The target is a DUF6998 domain-containing protein from Caulobacteraceae, possibly just one domain of it. The site takes in its N-terminal helix, the loop and helix that follow, and a patch of aromatic side chains that includes the last residue of the chain. The binder started as a helical, 76-residue minibinder.

Target: MDELRVRKVVRTSNSPVGDYGELLFAKAFGWQLESNSAAGHDATDGRGTRYQIKARRLSAPSGSRQLSAIRRLNDKTFDYLAAVLFDANFKVSRAVIIPHSVVASRARRREHTNSWLFMLEDRVWLVPGARDVTAELAVAAAAF

Starting binder: SEEMRAVPRSLRSQFRELVEFEQIQLRARAGEGEAAAERVRALVRILLGPIRKRFRAFIPLDEFLRMYRQVQRENQ

Every complex here was modeled, and every outcome is a prediction rather than a measurement. Each mutant was made from the current lead and compared with it.

## Mutant 1: E17F+L18E

With E17F+L18E, the binder's predicted hold loosened drastically. In its first helix, Glu17 had rested on target Phe90 and Leu18 on target Pro16. The mutant had no reliable pose, so its contacts could not be read. A carboxylate facing proline, near the target's acidic Asp19, may have been unwelcome, but the bulky Phe17 could also have been responsible. The starting design stayed the lead.

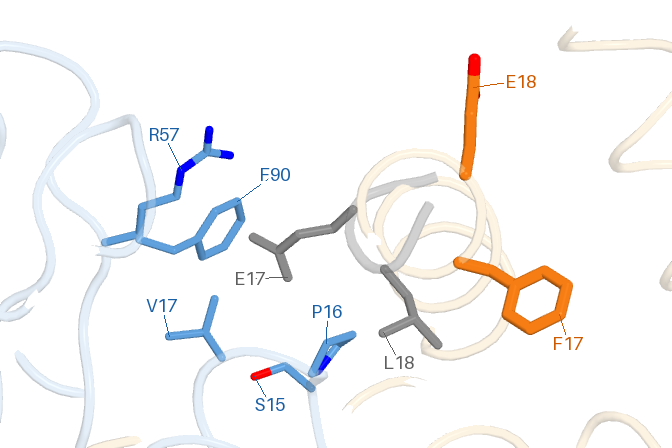
E17F+L18E overlaid on the starting pose near target Pro16 and Phe90, with old side chains gray, new ones orange and target residues blue. Here and below, any dashes link polar atoms that lie close in one sampled model; a bond that most other predictions lack is treated as absent in the text.

## Mutant 2: L18Y+R73V

The predicted effect of L18Y+R73V was a plain improvement. Tyr18 kept leucine's contact with target Pro16, added packing and a backbone hydrogen bond at Ser15, and hydrogen-bonded to Asp19. The pose shifted, moving binder Glu17 from target Phe90 to Pro16. Position 73, in the third helix, had no lasting target contact either way. Tyrosine's ring and hydroxyl offer the likelier explanation, though neither mutation was tested alone. This became the current lead.

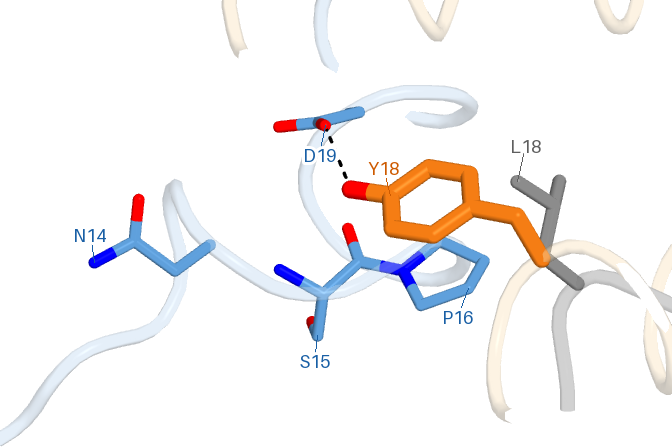
L18Y beside target Ser15, Pro16 and Asp19.

## Mutant 3: A6L+P8K+S10E+Y18L

Placed in the current lead, A6L+P8K+S10E+Y18L shifted predicted binding favorably. Restoring Leu18 gave up the tyrosine's hydrogen bonds and left only a glancing contact with target Pro16. However, the pose moved again and the binder's N-terminal end gained contacts: Glu10 settled on target Val10, Glu3 on Val6 and Met4 on Met1. Binder Leu6 grazed target Val10, while Lys8 made no steady contact.

Removing Pro8 may have regularized the first helix, but no single mutation can be credited. All four were carried forward into the new lead.

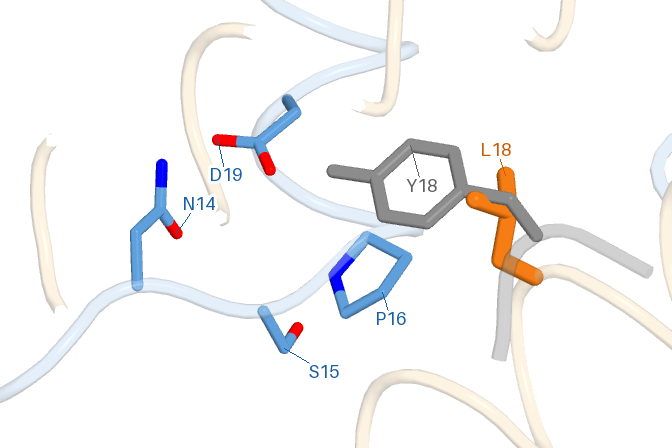
Y18L beside target Ser15, Pro16 and Asp19.

## Mutant 4: V7E+R54N

V7E+R54N was expected to make binding much weaker. Arg54, in the binder's second helix, had lain along target Ser13 and Asn14, hydrogen-bonded to the Asn14 backbone and formed a salt bridge with Asp19. The short, neutral Asn54 only brushed target Arg11 and Asn14. Meanwhile, Glu7 lost the nonpolar packing that Val7 had made with target Met1 and Val6. Either loss could have mattered, and the mutant was dropped.

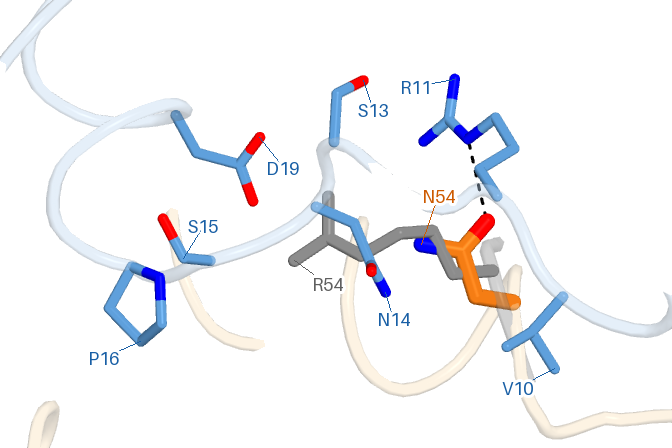
R54N among target Arg11, Ser13, Asn14 and Asp19.

## Mutant 5: E10V+R54M

With E10V+R54M, the modeled grip loosened. Binder Val10 sat on target Val10, as the glutamate had. Met54 packed against target Val9 and Ser13, but without a guanidinium group it supplied neither the salt bridge nor the backbone hydrogen bond. That suggests length and packing could not replace arginine's polar contacts. The lead stood.

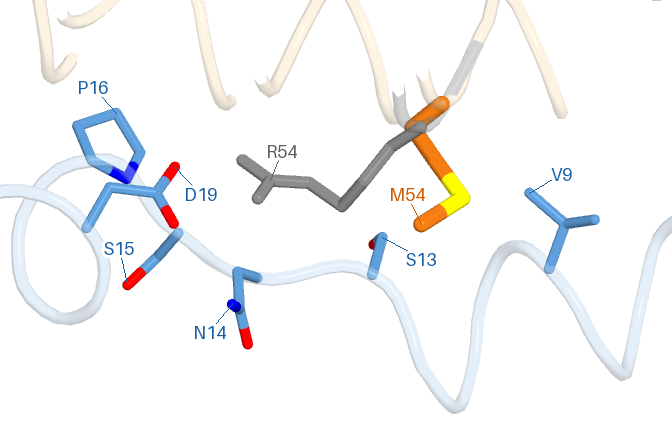
R54M with target Val9, Ser13, Asn14 and Asp19.

## Mutant 6: E17D+F21V+I24L+L43V

Predicted engagement fell sharply with E17D+F21V+I24L+L43V. Binder Phe21 and Leu43 had both covered target Tyr20, and neither valine reached it. Leu24 kept target Phe90 but lost Asn89, while the shorter Asp17 lost its packing and backbone hydrogen bond at target Val17. Thinner coverage of the aromatic patch is a plausible cause, though four simultaneous mutations prevent a firm assignment. None was kept.

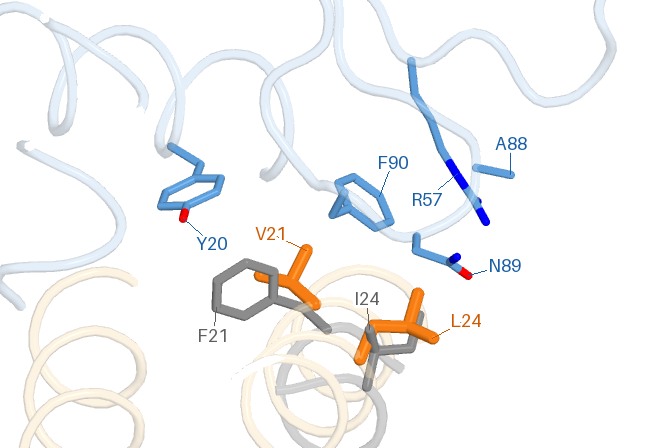
I24L and F21V facing target Tyr20, Asn89 and Phe90.

## Mutant 7: R27E+P50N+R56K+A57E

Adding R27E+P50N+R56K+A57E left predicted binding about where it was. Glu57, in a binder loop, formed a salt bridge with target Arg5, which alanine had only grazed. Asn50 lay against target Asp19 as proline had, Glu27 lost a faint contact with target Asn89, and position 56 stayed off the interface. The new ion pair brought no evident net gain, perhaps because it was exposed to water. The lead was unchanged.

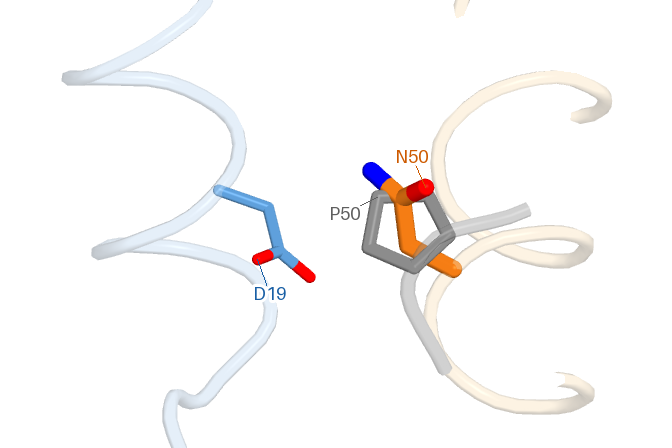
P50N next to target Asp19.

## Mutant 8: E17I+R39D

E17I+R39D was expected to make binding neither stronger nor weaker. Ile17 kept target Pro16 but gave up the contacts with Val17, including the hydrogen bond. Asp39 scarcely reached target Phe144, where arginine had packed, and binder Leu43 slipped off target Tyr20. These contacts appeared dispensable here, so the Val17 loss alone probably did not explain mutant 6. The lead was retained.

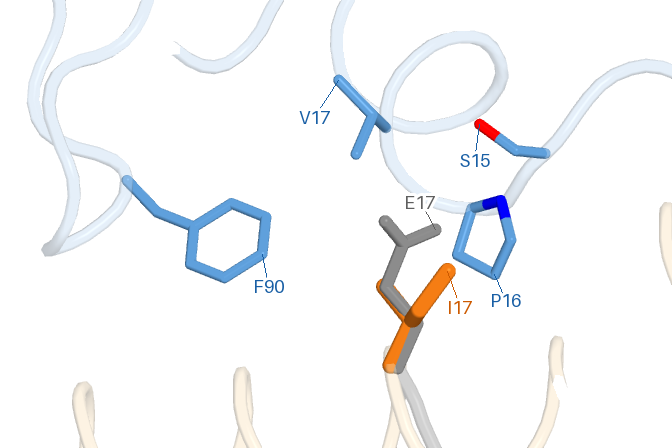
E17I near target Pro16, Val17 and Phe90.

## Mutant 9: Q14I+R54S

With Q14I+R54S, the predicted hold slackened. Binder Gln14 had hydrogen-bonded to target Ser13 and the Asn14 backbone, whereas the nonpolar Ile14 kept only the packing on Pro16. Ser54 made light contact with target Val9 and Ser13 and no longer reached Asp19. Both mutations removed polar partners from the same target loop, which probably explains the decline. Neither was carried forward.

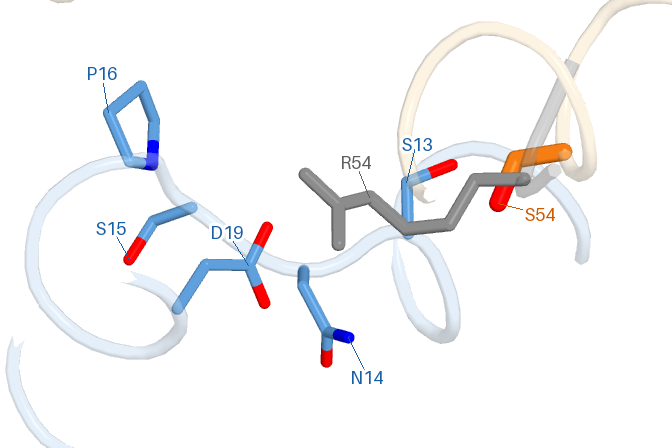
R54S by target Ser13, Asn14 and Asp19.

## Mutant 10: E17Q+E20I+I24N+R29K

The computed effect of E17Q+E20I+I24N+R29K was a large drop in engagement. Ile20 could not preserve glutamate's salt bridge to target Arg57, and Lys29 lost arginine's hydrogen bond to the target Phe144 backbone. Asn24 still touched target Asn89 and Phe90, but put a polar amide against an aromatic ring. Gln17 kept only target Pro16, like the tolerated Ile17, so the other three mutations are the stronger suspects. The mutant was discarded.

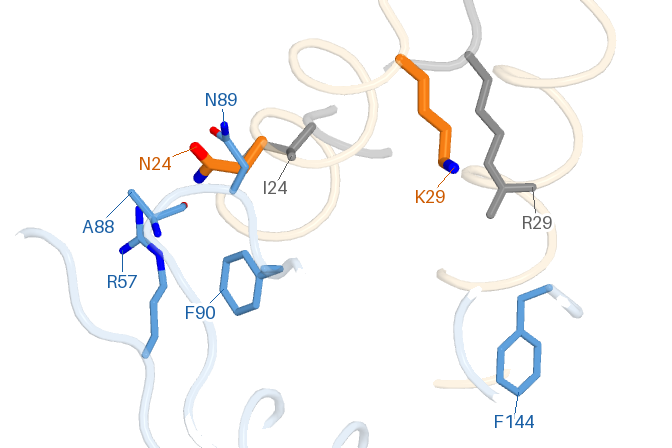
I24N and R29K with target Asn89, Phe90 and Phe144.

## Mutant 11: E3Q+L6D

In the current lead, E3Q+L6D left modeled binding essentially unchanged. Gln3 removed a like-charge pairing between binder Glu3 and the target's own Glu3, while still packing on that residue and Val6. Asp6 skimmed target Val10, much as leucine had. Both positions seemed peripheral enough to accept a change in charge, and the lead stayed.

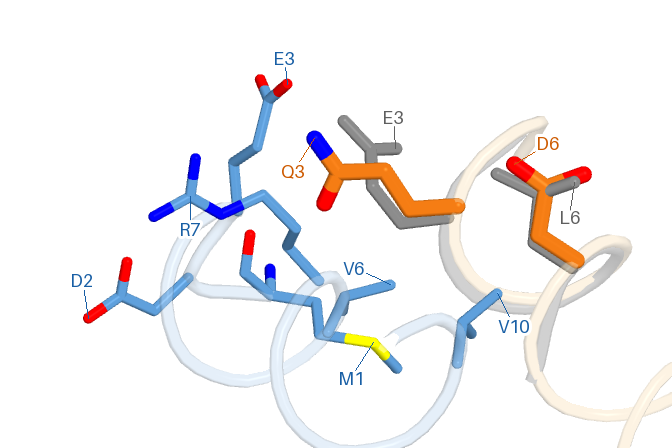
E3Q+L6D beside target Glu3, Val6 and Val10.

## Mutant 12: R39A+R54M

R39A+R54M was predicted to weaken binding. Ala39 kept only a trace of contact with target Phe144. Met54 again traded arginine's polar bonds for packing on target Val9 and Ser13, and binder Phe55 and Phe58 lost contact with target Val9 and Arg5, respectively. Since mutant 8 had tolerated losing Arg39, position 54 was the likelier cause. The lead held.

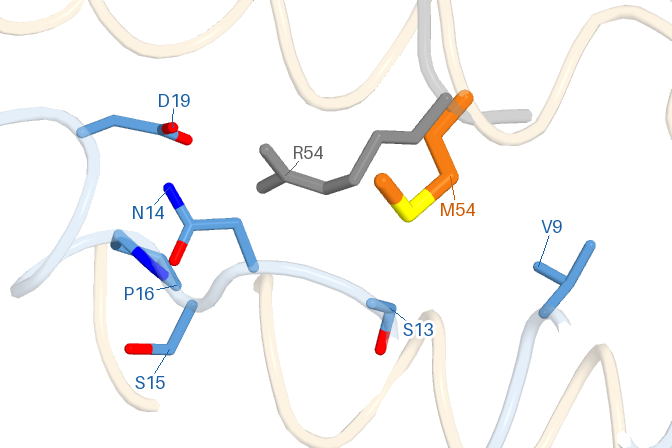
R54M near target Val9, Ser13, Asn14 and Asp19.

## Mutant 13: L26M+P50N

With L26M+P50N, the predicted hold was about the same. Position 26 had no steady target contact with either side chain. Asn50 again took proline's place against target Asp19, and binder Ile51 picked up target Pro16. Replacing a helical proline can help a fold, but no binding benefit showed, and the lead was kept.

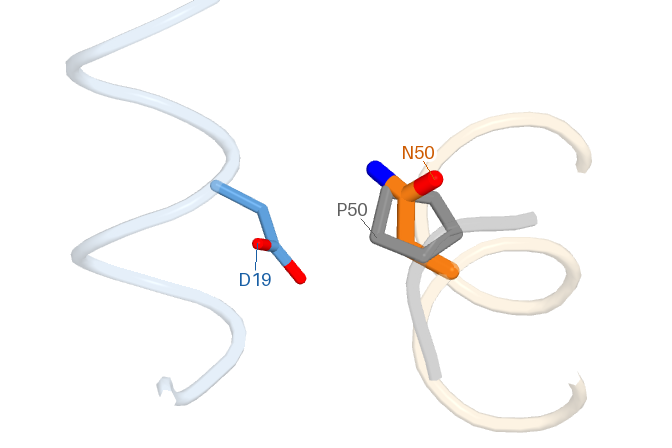
P50N against target Asp19.

## Mutant 14: V7I+P50N

Predicted engagement with V7I+P50N was comparable to that of the current lead. Ile7 kept target Val6 but lost Met1, and Asn50 behaved as before. Binder Arg29 gained a hydrogen bond to the target Ala141 backbone, while Gln14 lost its bond to target Ser13. Set beside mutant 4, this fits a preference for a nonpolar residue at position 7. Neither mutation was adopted.

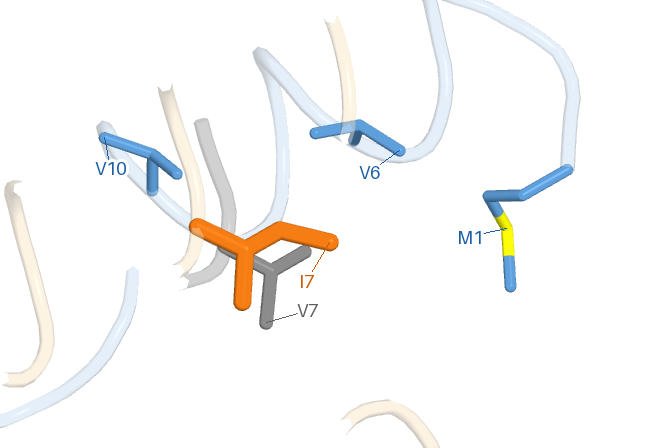
V7I with target Met1, Val6 and Val10.

## Mutant 15: L6I+K53Q

Introducing L6I+K53Q made no clear difference to computed binding. Ile6 packed on target Arg7 instead of grazing Val10, and Gln53 lost lysine's marginal contact with target Ser35. Both positions appeared to be on the tolerant rim of the interface. The lead remained in place.

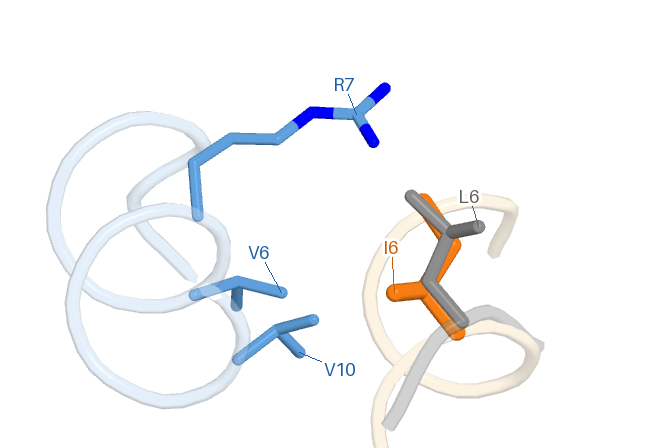
L6I near target Val6, Arg7 and Val10.

## Mutant 16: L6M+R39Y+R54L+F58Y

L6M+R39Y+R54L+F58Y was expected to weaken binding greatly. Met6 packed on target Val6, and Tyr39 kept target Phe144. Leu54, however, touched only target Val9, losing all of arginine's polar bonds. Binder Phe58 had nestled among target Met1, Arg5, Val6 and Val9, whereas Tyr58 kept just Val9, perhaps because its hydroxyl fitted poorly in that largely nonpolar spot. Positions 54 and 58 may have shared the blame. The mutant was dropped.

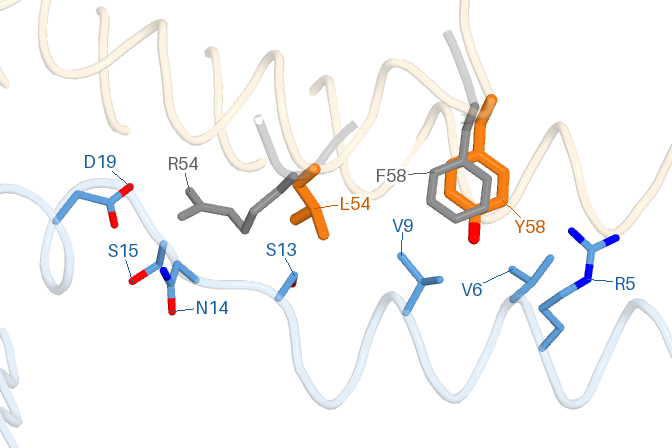
R54L and F58Y with target Arg5, Val6, Val9, Asn14 and Asp19.

## The final design and what the predictions favor

The best design overall was mutant 3, which differed from the start by A6L+P8K+S10E+R73V. It had a confidently modeled interface and far better predicted binding than the start.

Final binder: SEEMRLVKRELRSQFRELVEFEQIQLRARAGEGEAAAERVRALVRILLGPIRKRFRAFIPLDEFLRMYRQVQVENQ

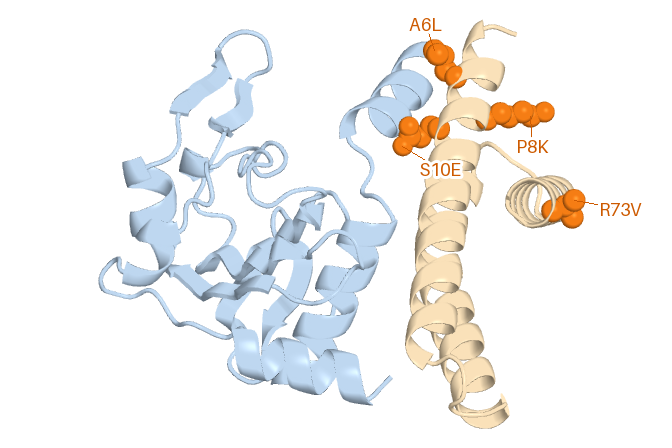
The whole final complex, with the target pale blue, the binder pale orange and the side chains that differ from the start as orange spheres.

The predictions most consistently favored arginine at binder position 54, reaching target Asp19 and the Asn14 backbone. Every mutant that replaced it fared worse, although each carried other mutations too. More tentatively, they favored Gln14 hydrogen-bonding to the same target loop, Glu20 pairing with target Arg57, and Arg29 bonding to the target Phe144 backbone.

They also favored substantial hydrophobic side chains in two areas. Binder Phe21, Ile24 and Leu43 covered the target's Tyr20, Phe90 and Phe144 patch, while valine or isoleucine at 7 and phenylalanine at 58 met its N-terminal helix. Binder positions 3, 6, 26, 27, 39, 50, 53, 56 and 57 accepted substitutions without clear gain or loss.

On these predictions, the things to avoid are giving up Arg54, shrinking the side chains over the aromatic patch, and putting polar groups into the nonpolar contacts at binder positions 7, 18, 24 and 58, with Tyr18, which found hydrogen-bond partners, as the exception.